Mutating a nanobody against the resolvase RusA

The site on RusA, a crossover junction endodeoxyribonuclease from Eubacteriales, poses a problem of mixed chemistry. Its β-strands display leucines, tyrosines and a cysteine beside polar and charged side chains, with a helix end and a loop nearby. A binder has to cover nonpolar surface without stranding polar groups away from water. The structures and binding outcomes described here all come from computation, and none is measured.

Target sequence: MAENKRYIAFTVPGKPVGKQRPRFSRQGTAVRTYTPRQTTEYERLVKESYIAAGGKKLEGTIGATICGYFEPPKAISKKQRQKMLSGEIGYTKKIDADNLAKSILDALNGVAYDDDAQVCLLLVYKAYAETARVEVQLKEL

Starting nanobody sequence: QLQLVESGGGLVQAGGSMRLSCAASRNAFFVYMGWHRQAPGKQRELVAKILFGRAFYADSVKGRFTISRDNTKNTVYLQMNSLKVEDTAVYYCAAFDFFDQQTYWGQGTQVTVSS

Here is the predicted structure of the unmutated complex.
């Protein structure tokens, strides 16, 4: 029988956004927790990008790759820009790789899978590139 | 099963150029794609590799060979310029698929550089 393992690749456009901690606000005598607006909007973009790529719900054990790409700073030499784009100079600024992964994986709960606990194999990579984006691949293992 | 298919080999005169291609038979996430070569009576050696978009070259080919990947990242190329008789070998494509946790090898393509 033909193997029926699903594989989905998609791109989230724009500068990568990492998962931020819930914040607190006071409303009268109550304390509330909330997710910052930037995180909520990014998670919506992730969901929309997955759906636009024809993403279907994955079952069972899942492998994921999440590659975050950041544009080099505008005010640098052409030589240093080329070193960044070639990978000779790595991306070592915020956002932390784990926060980047969490923003993507959390956004896909209930969309690409029931629970991101199903993701048993995960690769996260940050690099400089000409165009800021996140490239994501998911596969049923 | 995933297969790597090389093409582009053949006979070329010293000083000439040649481009090798290697394509995967299905979509995969290759952490590593590269070219190795084996001359008669010698051990297989790394020629060039791409690891997360970063290219690495053996000293013997640096400045003469260029490795690149296509937009799908499932095809890798080796542009070989200023070829020397010493470059004569069977060239093998290799790729490591993250999801399979396996290295795949092509069957090889002969490159012969004549003087």
């Amino acid at each position: 029988m033909a193997e029926n393992k699903r594989y989905i690749a998609f791109t989230v456009p724009g500068k990568p956004v990492g998962k931020q901690r819930p914040r607190f606000s006071r409303q009268g005598t109550a304390v509330r927790t909330y997710t910052p607006r930037q995180t909520t909007e990014y998670e919506r973009l992730v969901k929309e990008s997955y759906i636009a790529a024809g993403g279907k719900k994955l079952e069972g054990t899942i492998g994921a790759t999440i590659c975050g790409y950041f544009e080099p700073p505008k005010a640098i030499s052409k030589k240093q820009r080329q070193k960044m784009l070639s990978g000779e100079i790595g991306y070592t600024k915020k956002i932390d790789a784990d926060n980047l992964a969490k923003s993507i994986l959390d956004a896909l709960n209930g969309v690409a899978y029931d629970d991101d606990a199903q993701v048993c194999l995960l690769l996260v990579y940050k690099a400089y590139a000409e165009t800021a984006r996140v490239e994501v691949q998911l596969k049923e293992l | 099963q995933l297969q790597l298919v090389e093409s582009g080999g053949g006979l070329v005169q010293a000083g000439g150029s040649m481009r090798l291609s290697c394509a995967a038979s299905r979509n995969a996430f290759f952490v590593y794609m590269g070219w190795h070569r084996q001359a008669p009576g010698k051990q297989r050696e790394l020629v060039a590799k791409i690891l997360f978009g970063r290219a690495f070259y053996a000293d013997s080919v640096k400045g003469r060979f260029t490795i690149s990947r296509d937009n799908t990242k499932n095809t890798v190329y080796l542009q070989m310029n200023s070829l020397k008789v010493e470059d004569t070998a069977v060239y093998y494509c290799a790729a490591f698929d993250f999801f399979d946790q396996q290295t795949y090898w092509g069957q090889g393509t002969q490159v012969t550089v004549s003087s």

Numbering is sequential along each chain and follows no antibody scheme. All mutations are in the nanobody, whose binding loops are CDR1, CDR2 and CDR3. Each mutant is made from the current lead, initially the starting design, and compared with it.

1. N27G removes the CDR1 side chain resting on target Tyr7, and F99N replaces a CDR3 ring that covers target Gly63, Ala64, Thr65, Gln137, Lys139 and Leu141. The mutant scores far below the current lead. No reliable binding pose emerges. A small amide probably cannot fill the ring's footprint, though added flexibility from glycine may also contribute.

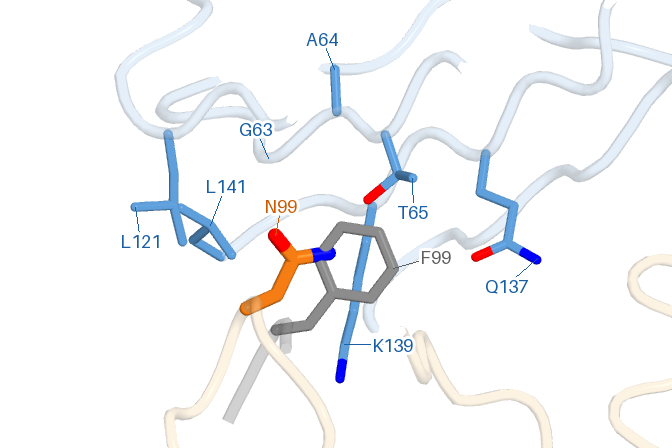
F99N near target Thr65, Gln137 and Lys139, with the old side chain in gray, the new one in orange and target residues in blue. Dashes in these pictures mark polar contacts in a single prediction; only those that persist from model to model count as bonds in the text.

2. F98E puts a carboxylate where a CDR3 ring lies on target Thr65, Leu121, Leu122 and Leu123, while D100K reverses the charge paired with target Lys139. The pair is computed to be strongly unfavorable, and the complex is too uncertain to read. Burying an acid among leucines and bringing lysine toward lysine are both plausible costs.

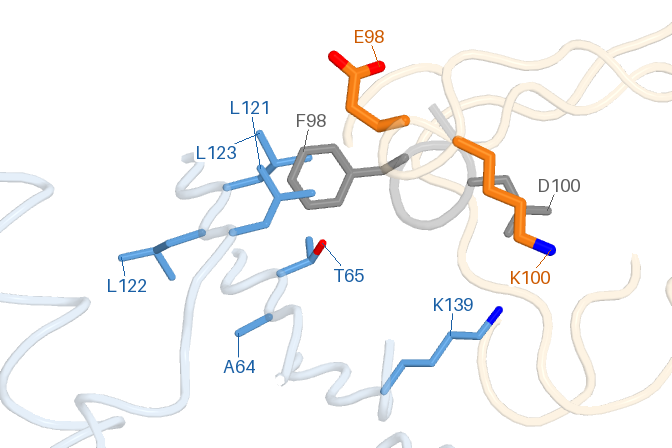
F98E and D100K with target Thr65, Leu121, Leu123 and Lys139.

3. N27D and R54N alter residues touching target Tyr7 and Gly87, respectively. With them, F98Y adds a hydroxyl over the target leucines, and F99I replaces the ring beside target Thr65 and Gln137. This mutant underperforms in silico and has no dependable pose. The CDR3 mutations remain largely hydrophobic, so shape may matter there, but the shift toward negative charge elsewhere could also be responsible.

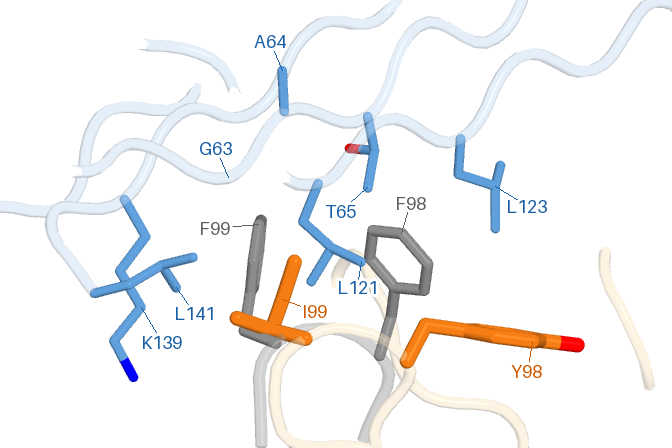
F99I and F98Y, overlaid on the earlier design's pose, near target Thr65, Leu123 and Lys139.

4. F52V shrinks a CDR2 residue that leans against target Leu123 and Tyr125. It scores below the current lead. Valine keeps the Tyr125 contact but no longer reaches Leu123, and Lys73 in the nanobody framework loses its hydrogen bond to target Tyr69. In this version of the loop, the ring's reach appears useful.

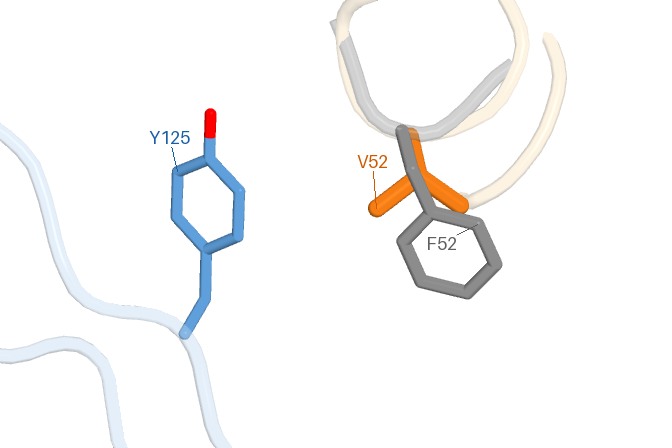
F52V beside target Tyr125, with the old binder superimposed on the new pose.

5. N27M replaces the amide on target Tyr7, and F29L replaces a CDR1 ring seated on target Thr65, Cys67, Leu123 and Gln137. In silico, the mutant underperforms by a wide margin. Its placement on RusA is unresolved. Leucine may lack the flat surface needed to span these strands, although its effect cannot be separated from that of the methionine.

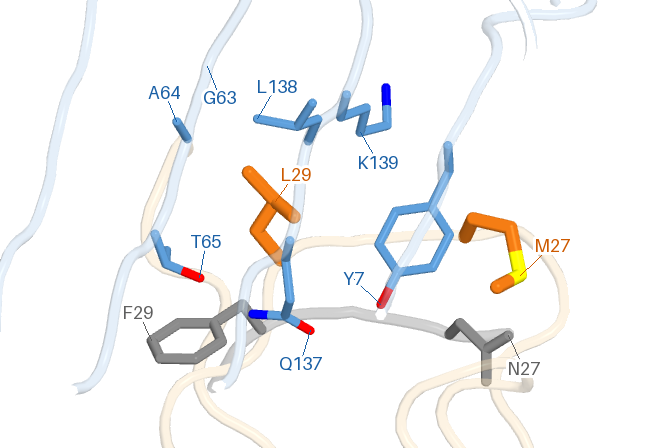
F29L and N27M with target Tyr7, Thr65 and Gln137.

6. A55T adds a hydroxyl and a methyl at a CDR2 position with no consistent target contact. The mutant scores about level with the current lead and is not kept. Thr55 grazes target Ser86, and nanobody Arg54 gains a hydrogen bond to the backbone of target Gly87, while nanobody Asp100 loses its salt bridge to target Lys139. These changes may cancel out.

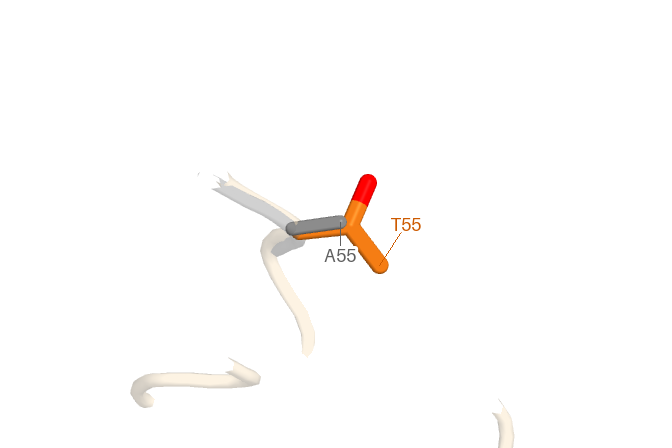
A55T, with no target residue close enough to be drawn.

7. F52A strips away the ring on target Leu123 and Tyr125, and A55T again enlarges an alanine that has no steady partner. The combination is computed to be unfavorable. Thr55 hydrogen bonds to the backbone of target Ser86, and nanobody Asn71 to target Glu135, but Ala52 only brushes Tyr125. The nanobody also loses its hydrogen bond to target Tyr69 and its salt bridge to target Lys139. Since A55T alone is neutral, the missing ring is the likelier cause.

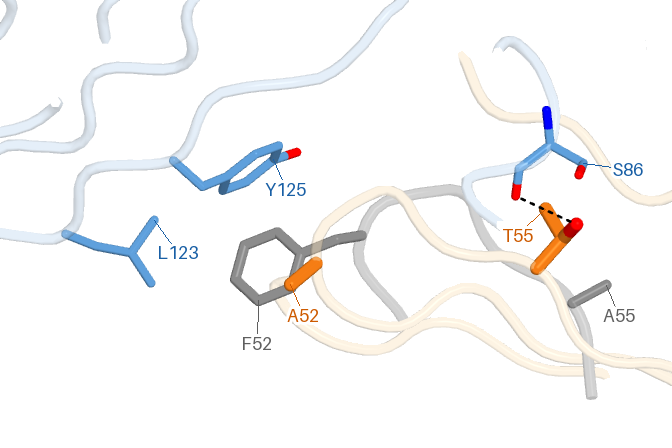
F52A and A55T with target Ser86, Leu123 and Tyr125.

8. F52V, G53P, R54L and A55T rewrite a stretch of CDR2. Beforehand, Phe52 lies on target Leu123 and Tyr125, Gly53 skims target Ser86, Arg54 rests on target Gly87, and Ala55 has no steady contact. The mutant outperforms the current lead in silico and replaces it. Val52 meets target Tyr125, Pro53 sits on target Tyr125 and Ala127, and Leu54 lightly touches target Gly87 and Gly90. Thr55 hydrogen bonds to the backbone of target Ser86 and pairs its own backbone with that of Gly87. Nanobody Tyr57 gains contact with target Glu88, although nanobody Asp100 loses its salt bridge. Neither F52V nor A55T helps alone, so the loop may work as a unit, perhaps stiffened by proline.

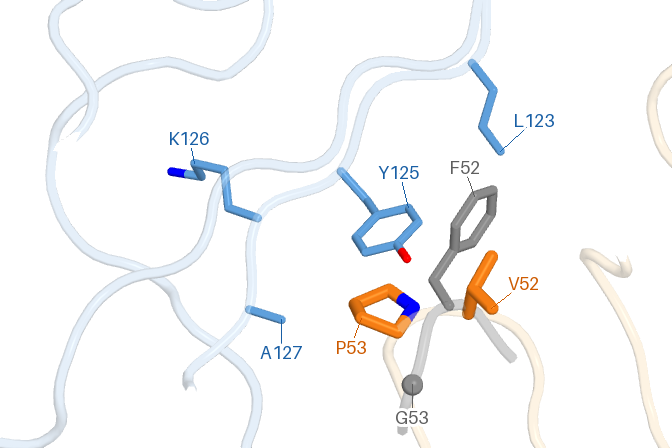
G53P and F52V near target Leu123, Tyr125 and Ala127, with the old binder superimposed on the new pose.

9. P53H exchanges the proline on target Tyr125 and Ala127 for a larger, polar residue. The mutation is computed to be highly unfavorable. The nanobody shifts, leaving His53 in marginal contact with target Gly87 and Tyr125. Nanobody Thr55 loses its hydrogen bonds to the target backbone, and nanobody Tyr57 leaves target Glu88. Proline thus seems to position its neighbors as well as supply contact.

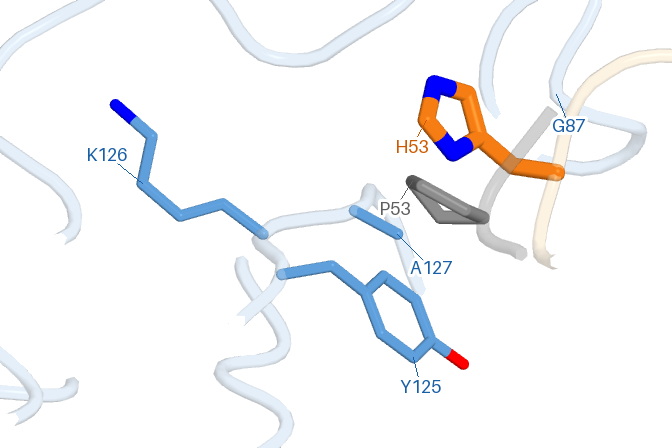
P53H with target Gly87, Tyr125 and Ala127.

10. V52F restores the original ring in place of the valine touching target Tyr125. The mutant scores far below the current lead, with no trustworthy pose. Phenylalanine is preferred to valine in the starting loop, so the preference depends on context. The rebuilt CDR2 probably leaves too little room for a ring.

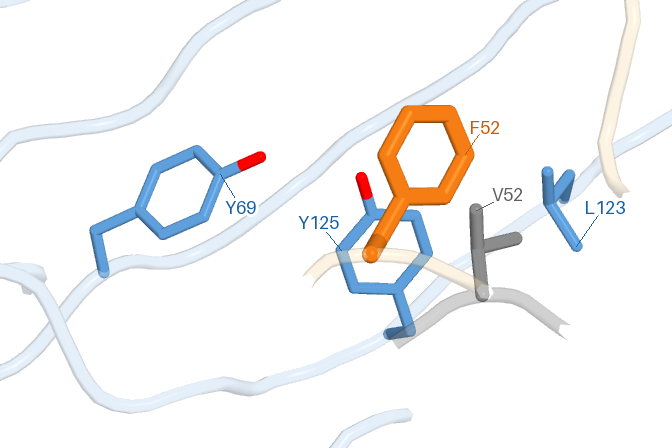
V52F, overlaid on the earlier design's pose, near target Tyr69, Leu123 and Tyr125.

11. F29W enlarges the aromatic side chain on target Thr65, Cys67, Leu123 and Gln137. It underperforms severely in silico, and the model cannot place the nanobody with confidence. This single mutation shows that aromatic character is not enough at position 29. The indole is probably too bulky for the space that phenylalanine occupies.

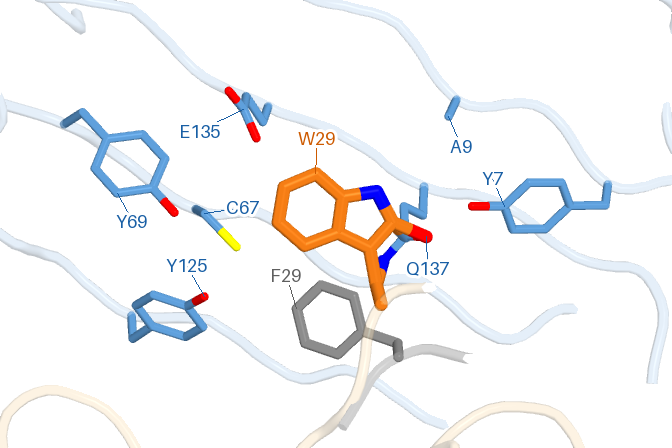
F29W among target Tyr7, Cys67, Tyr69 and Gln137.

12. F29I and F98H replace the rings that share target Thr65 and Leu123. Alongside them, V31Y enlarges a CDR1 residue just reaching Leu123, and L54F enlarges one skimming target Gly87 and Gly90. The result scores well below the current lead and yields no reliable contacts. Losing both phenylalanines is a plausible cause, as is crowding by the added rings.

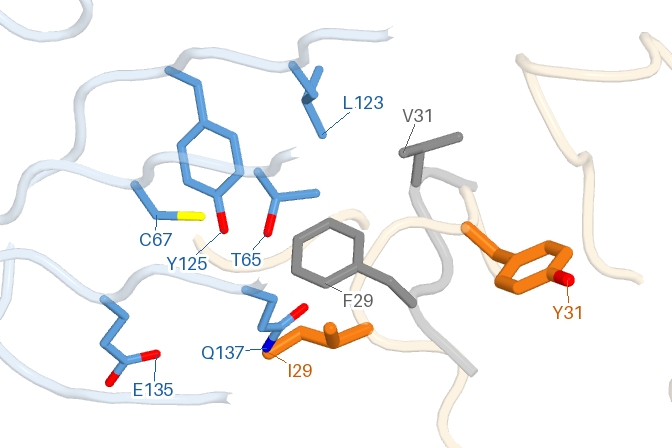
F29I and V31Y, overlaid on the earlier design's pose, near target Thr65, Cys67 and Leu123.

13. F29I removes the ring over target Cys67 and its neighbors, and P53S removes the proline on target Tyr125 and Ala127. L54N and Q101L change residues in light contact with target Gly87 and Leu121, respectively. Together they are computed to be very unfavorable, and the binding geometry is uncertain. Poorer CDR1 packing and a looser CDR2 could both contribute, but neither is isolated.

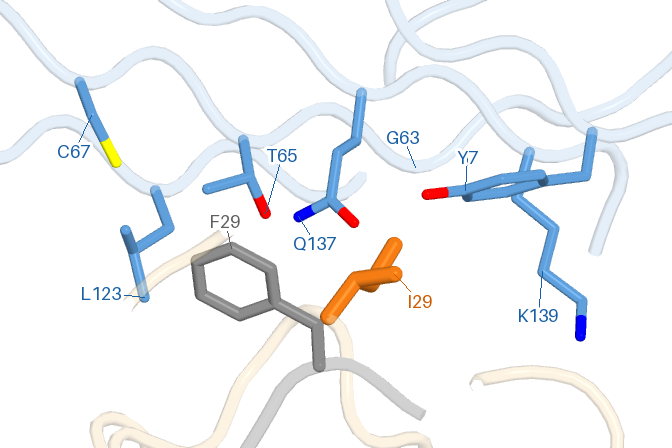
F29I with target Thr65, Cys67, Leu123 and Gln137.

14. D100E adds a methylene to a CDR3 acid that now has no steady target contact. The mutant scores above the current lead and is carried forward. Glu100 just reaches target Lys139. The longer side chain probably brings its negative charge nearer the lysine, though the modelled contact is slight.

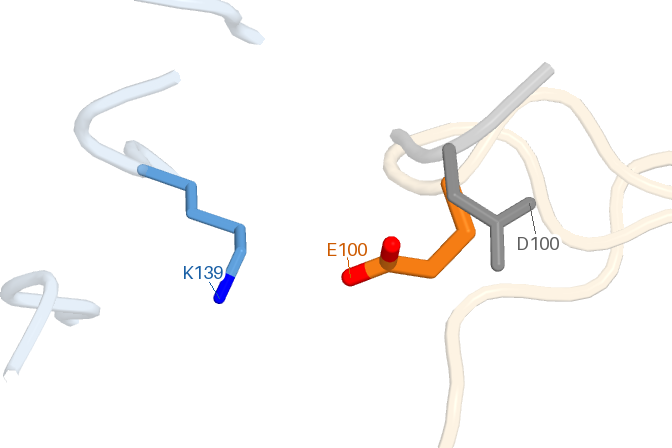
D100E beside target Lys139.

15. V52W and P53W put tryptophans in place of the compact residues on target Tyr125, of which proline also touches target Ala127. The mutant underperforms heavily in silico. No convincing complex is predicted. Adjacent indoles likely overfill the space, and the loop also gives up proline's backbone restraint.

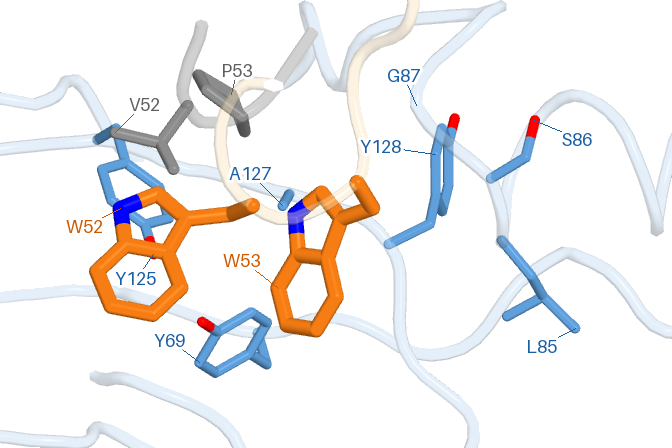
P53W and V52W, overlaid on the earlier design's pose, near target Ser86, Tyr125 and Ala127.

16. V31P replaces a valine that now rests on target Leu123, and E100D shortens the acid near target Lys139. This pair scores far below the current lead. Pro31 retains the Leu123 contact, but Asp100 has no steady partner, and nanobody Lys73 loses its hydrogen bond to target Tyr69 and its salt bridge to target Glu135. Undoing D100E presumably explains part of the drop, and proline may distort CDR1.

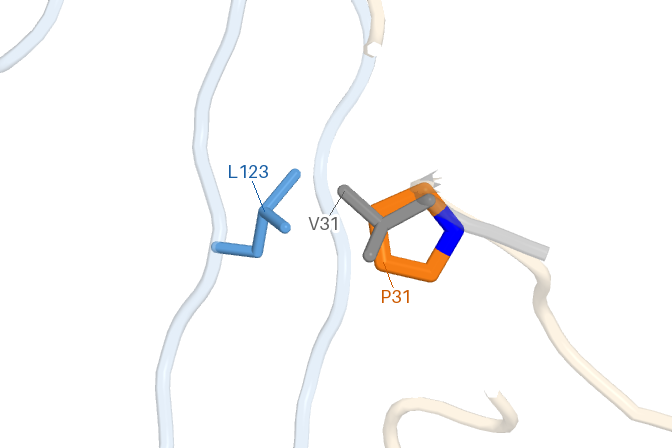
V31P beside target Leu123.

17. V31S makes the residue on target Leu123 polar, P53I replaces the proline on target Tyr125 and Ala127, L54K adds charge near target Gly87, and T55V removes the hydroxyl bonded to the backbone of target Ser86. The set is computed to be strongly unfavorable. Ile53 keeps proline's partners, but Ser31, Lys54 and Val55 make only glancing contacts. The hydrogen bonds from position 55 disappear, as do the polar links of nanobody Lys73. Nanobody Phe99 gains contacts, which apparently cannot make up for these losses.

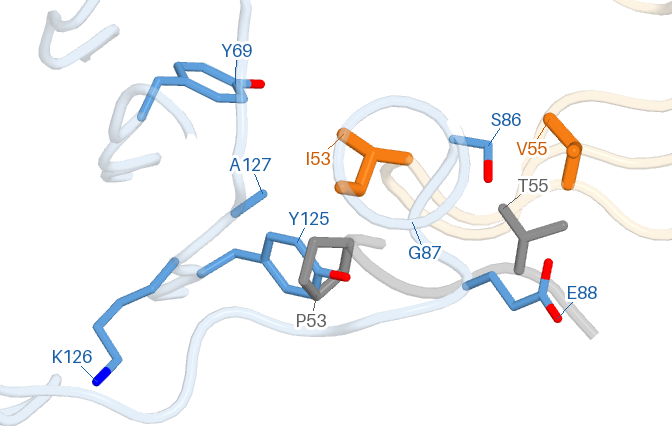
P53I and T55V with target Ser86, Gly87, Tyr125 and Ala127.

18. L51Y and F56N make two CDR2 residues more polar, neither of which touches the target consistently. The mutant outperforms the current lead in silico and takes its place. Tyr51 and Asn56 also lack steady target contacts, so direct contact does not explain the gain. An effect on loop shape is possible.

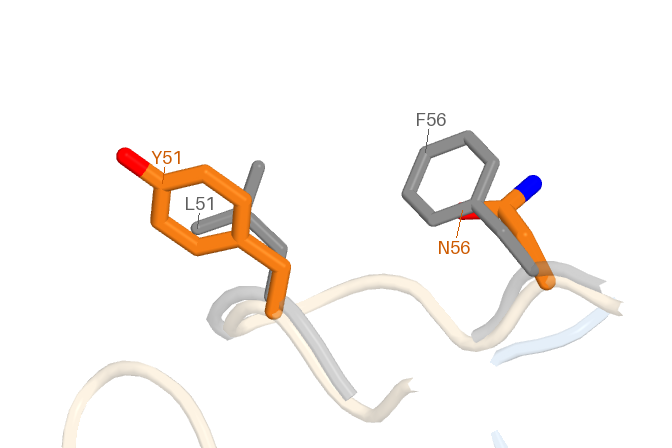
L51Y and F56N, with no target residue close enough to be drawn.

The best design overall is mutant 18, which carries L51Y, F52V, G53P, R54L, A55T, F56N and D100E. It scores far above the starting nanobody, and its interface is predicted with confidence, including a salt bridge from nanobody Glu100 to target Lys139.

Final sequence: QLQLVESGGGLVQAGGSMRLSCAASRNAFFVYMGWHRQAPGKQRELVAKIYVPLTNYADSVKGRFTISRDNTKNTVYLQMNSLKVEDTAVYYCAAFDFFEQQTYWGQGTQVTVSS

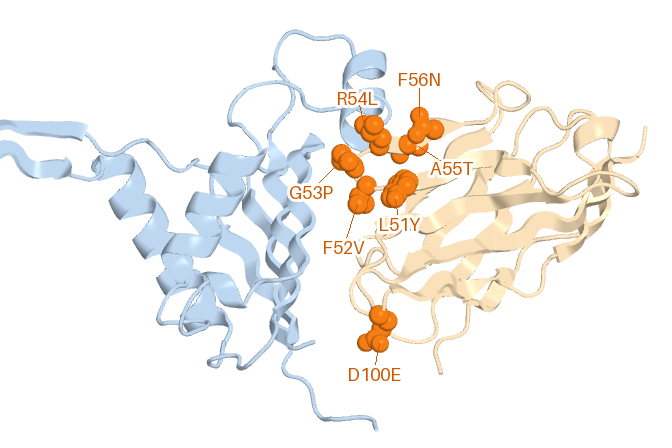
The whole final complex, with the target in pale blue, the binder in pale orange and side chains that differ from the start as orange spheres.

On the strands of RusA, the predictions favor phenylalanine at nanobody positions 29, 98 and 99. Phe29 covers target Thr65, Cys67, Leu123 and Gln137, Phe98 covers target Thr65, Leu121 and Leu123, and Phe99 covers target Gly63, Thr65, Gln137 and Lys139. Every mutant that alters one of these rings scores lower, although only position 29 is tested alone.

In CDR2, they favor compact Val52 and rigid Pro53 against target Tyr125, together with Thr55 hydrogen bonding to the target backbone at Ser86 and Gly87, and nanobody Tyr57 resting on target Glu88. These are best treated as a set, since valine is unfavorable in the starting loop. Nanobody Tyr51 and Asn56 are favored as a pair, for reasons that remain unclear. The target's charges are matched by long side chains of opposite sign: nanobody Glu100 for target Lys139, and framework Lys73 for target Glu135, with a further hydrogen bond to target Tyr69.

The predictions argue against tryptophan at nanobody position 29, bulky rings at 52 or 53 in the rebuilt loop, and shortening Glu100. Less directly, they also disfavor polar replacements for the CDR3 phenylalanines and combinations that cost Thr55 or Lys73 their polar partners.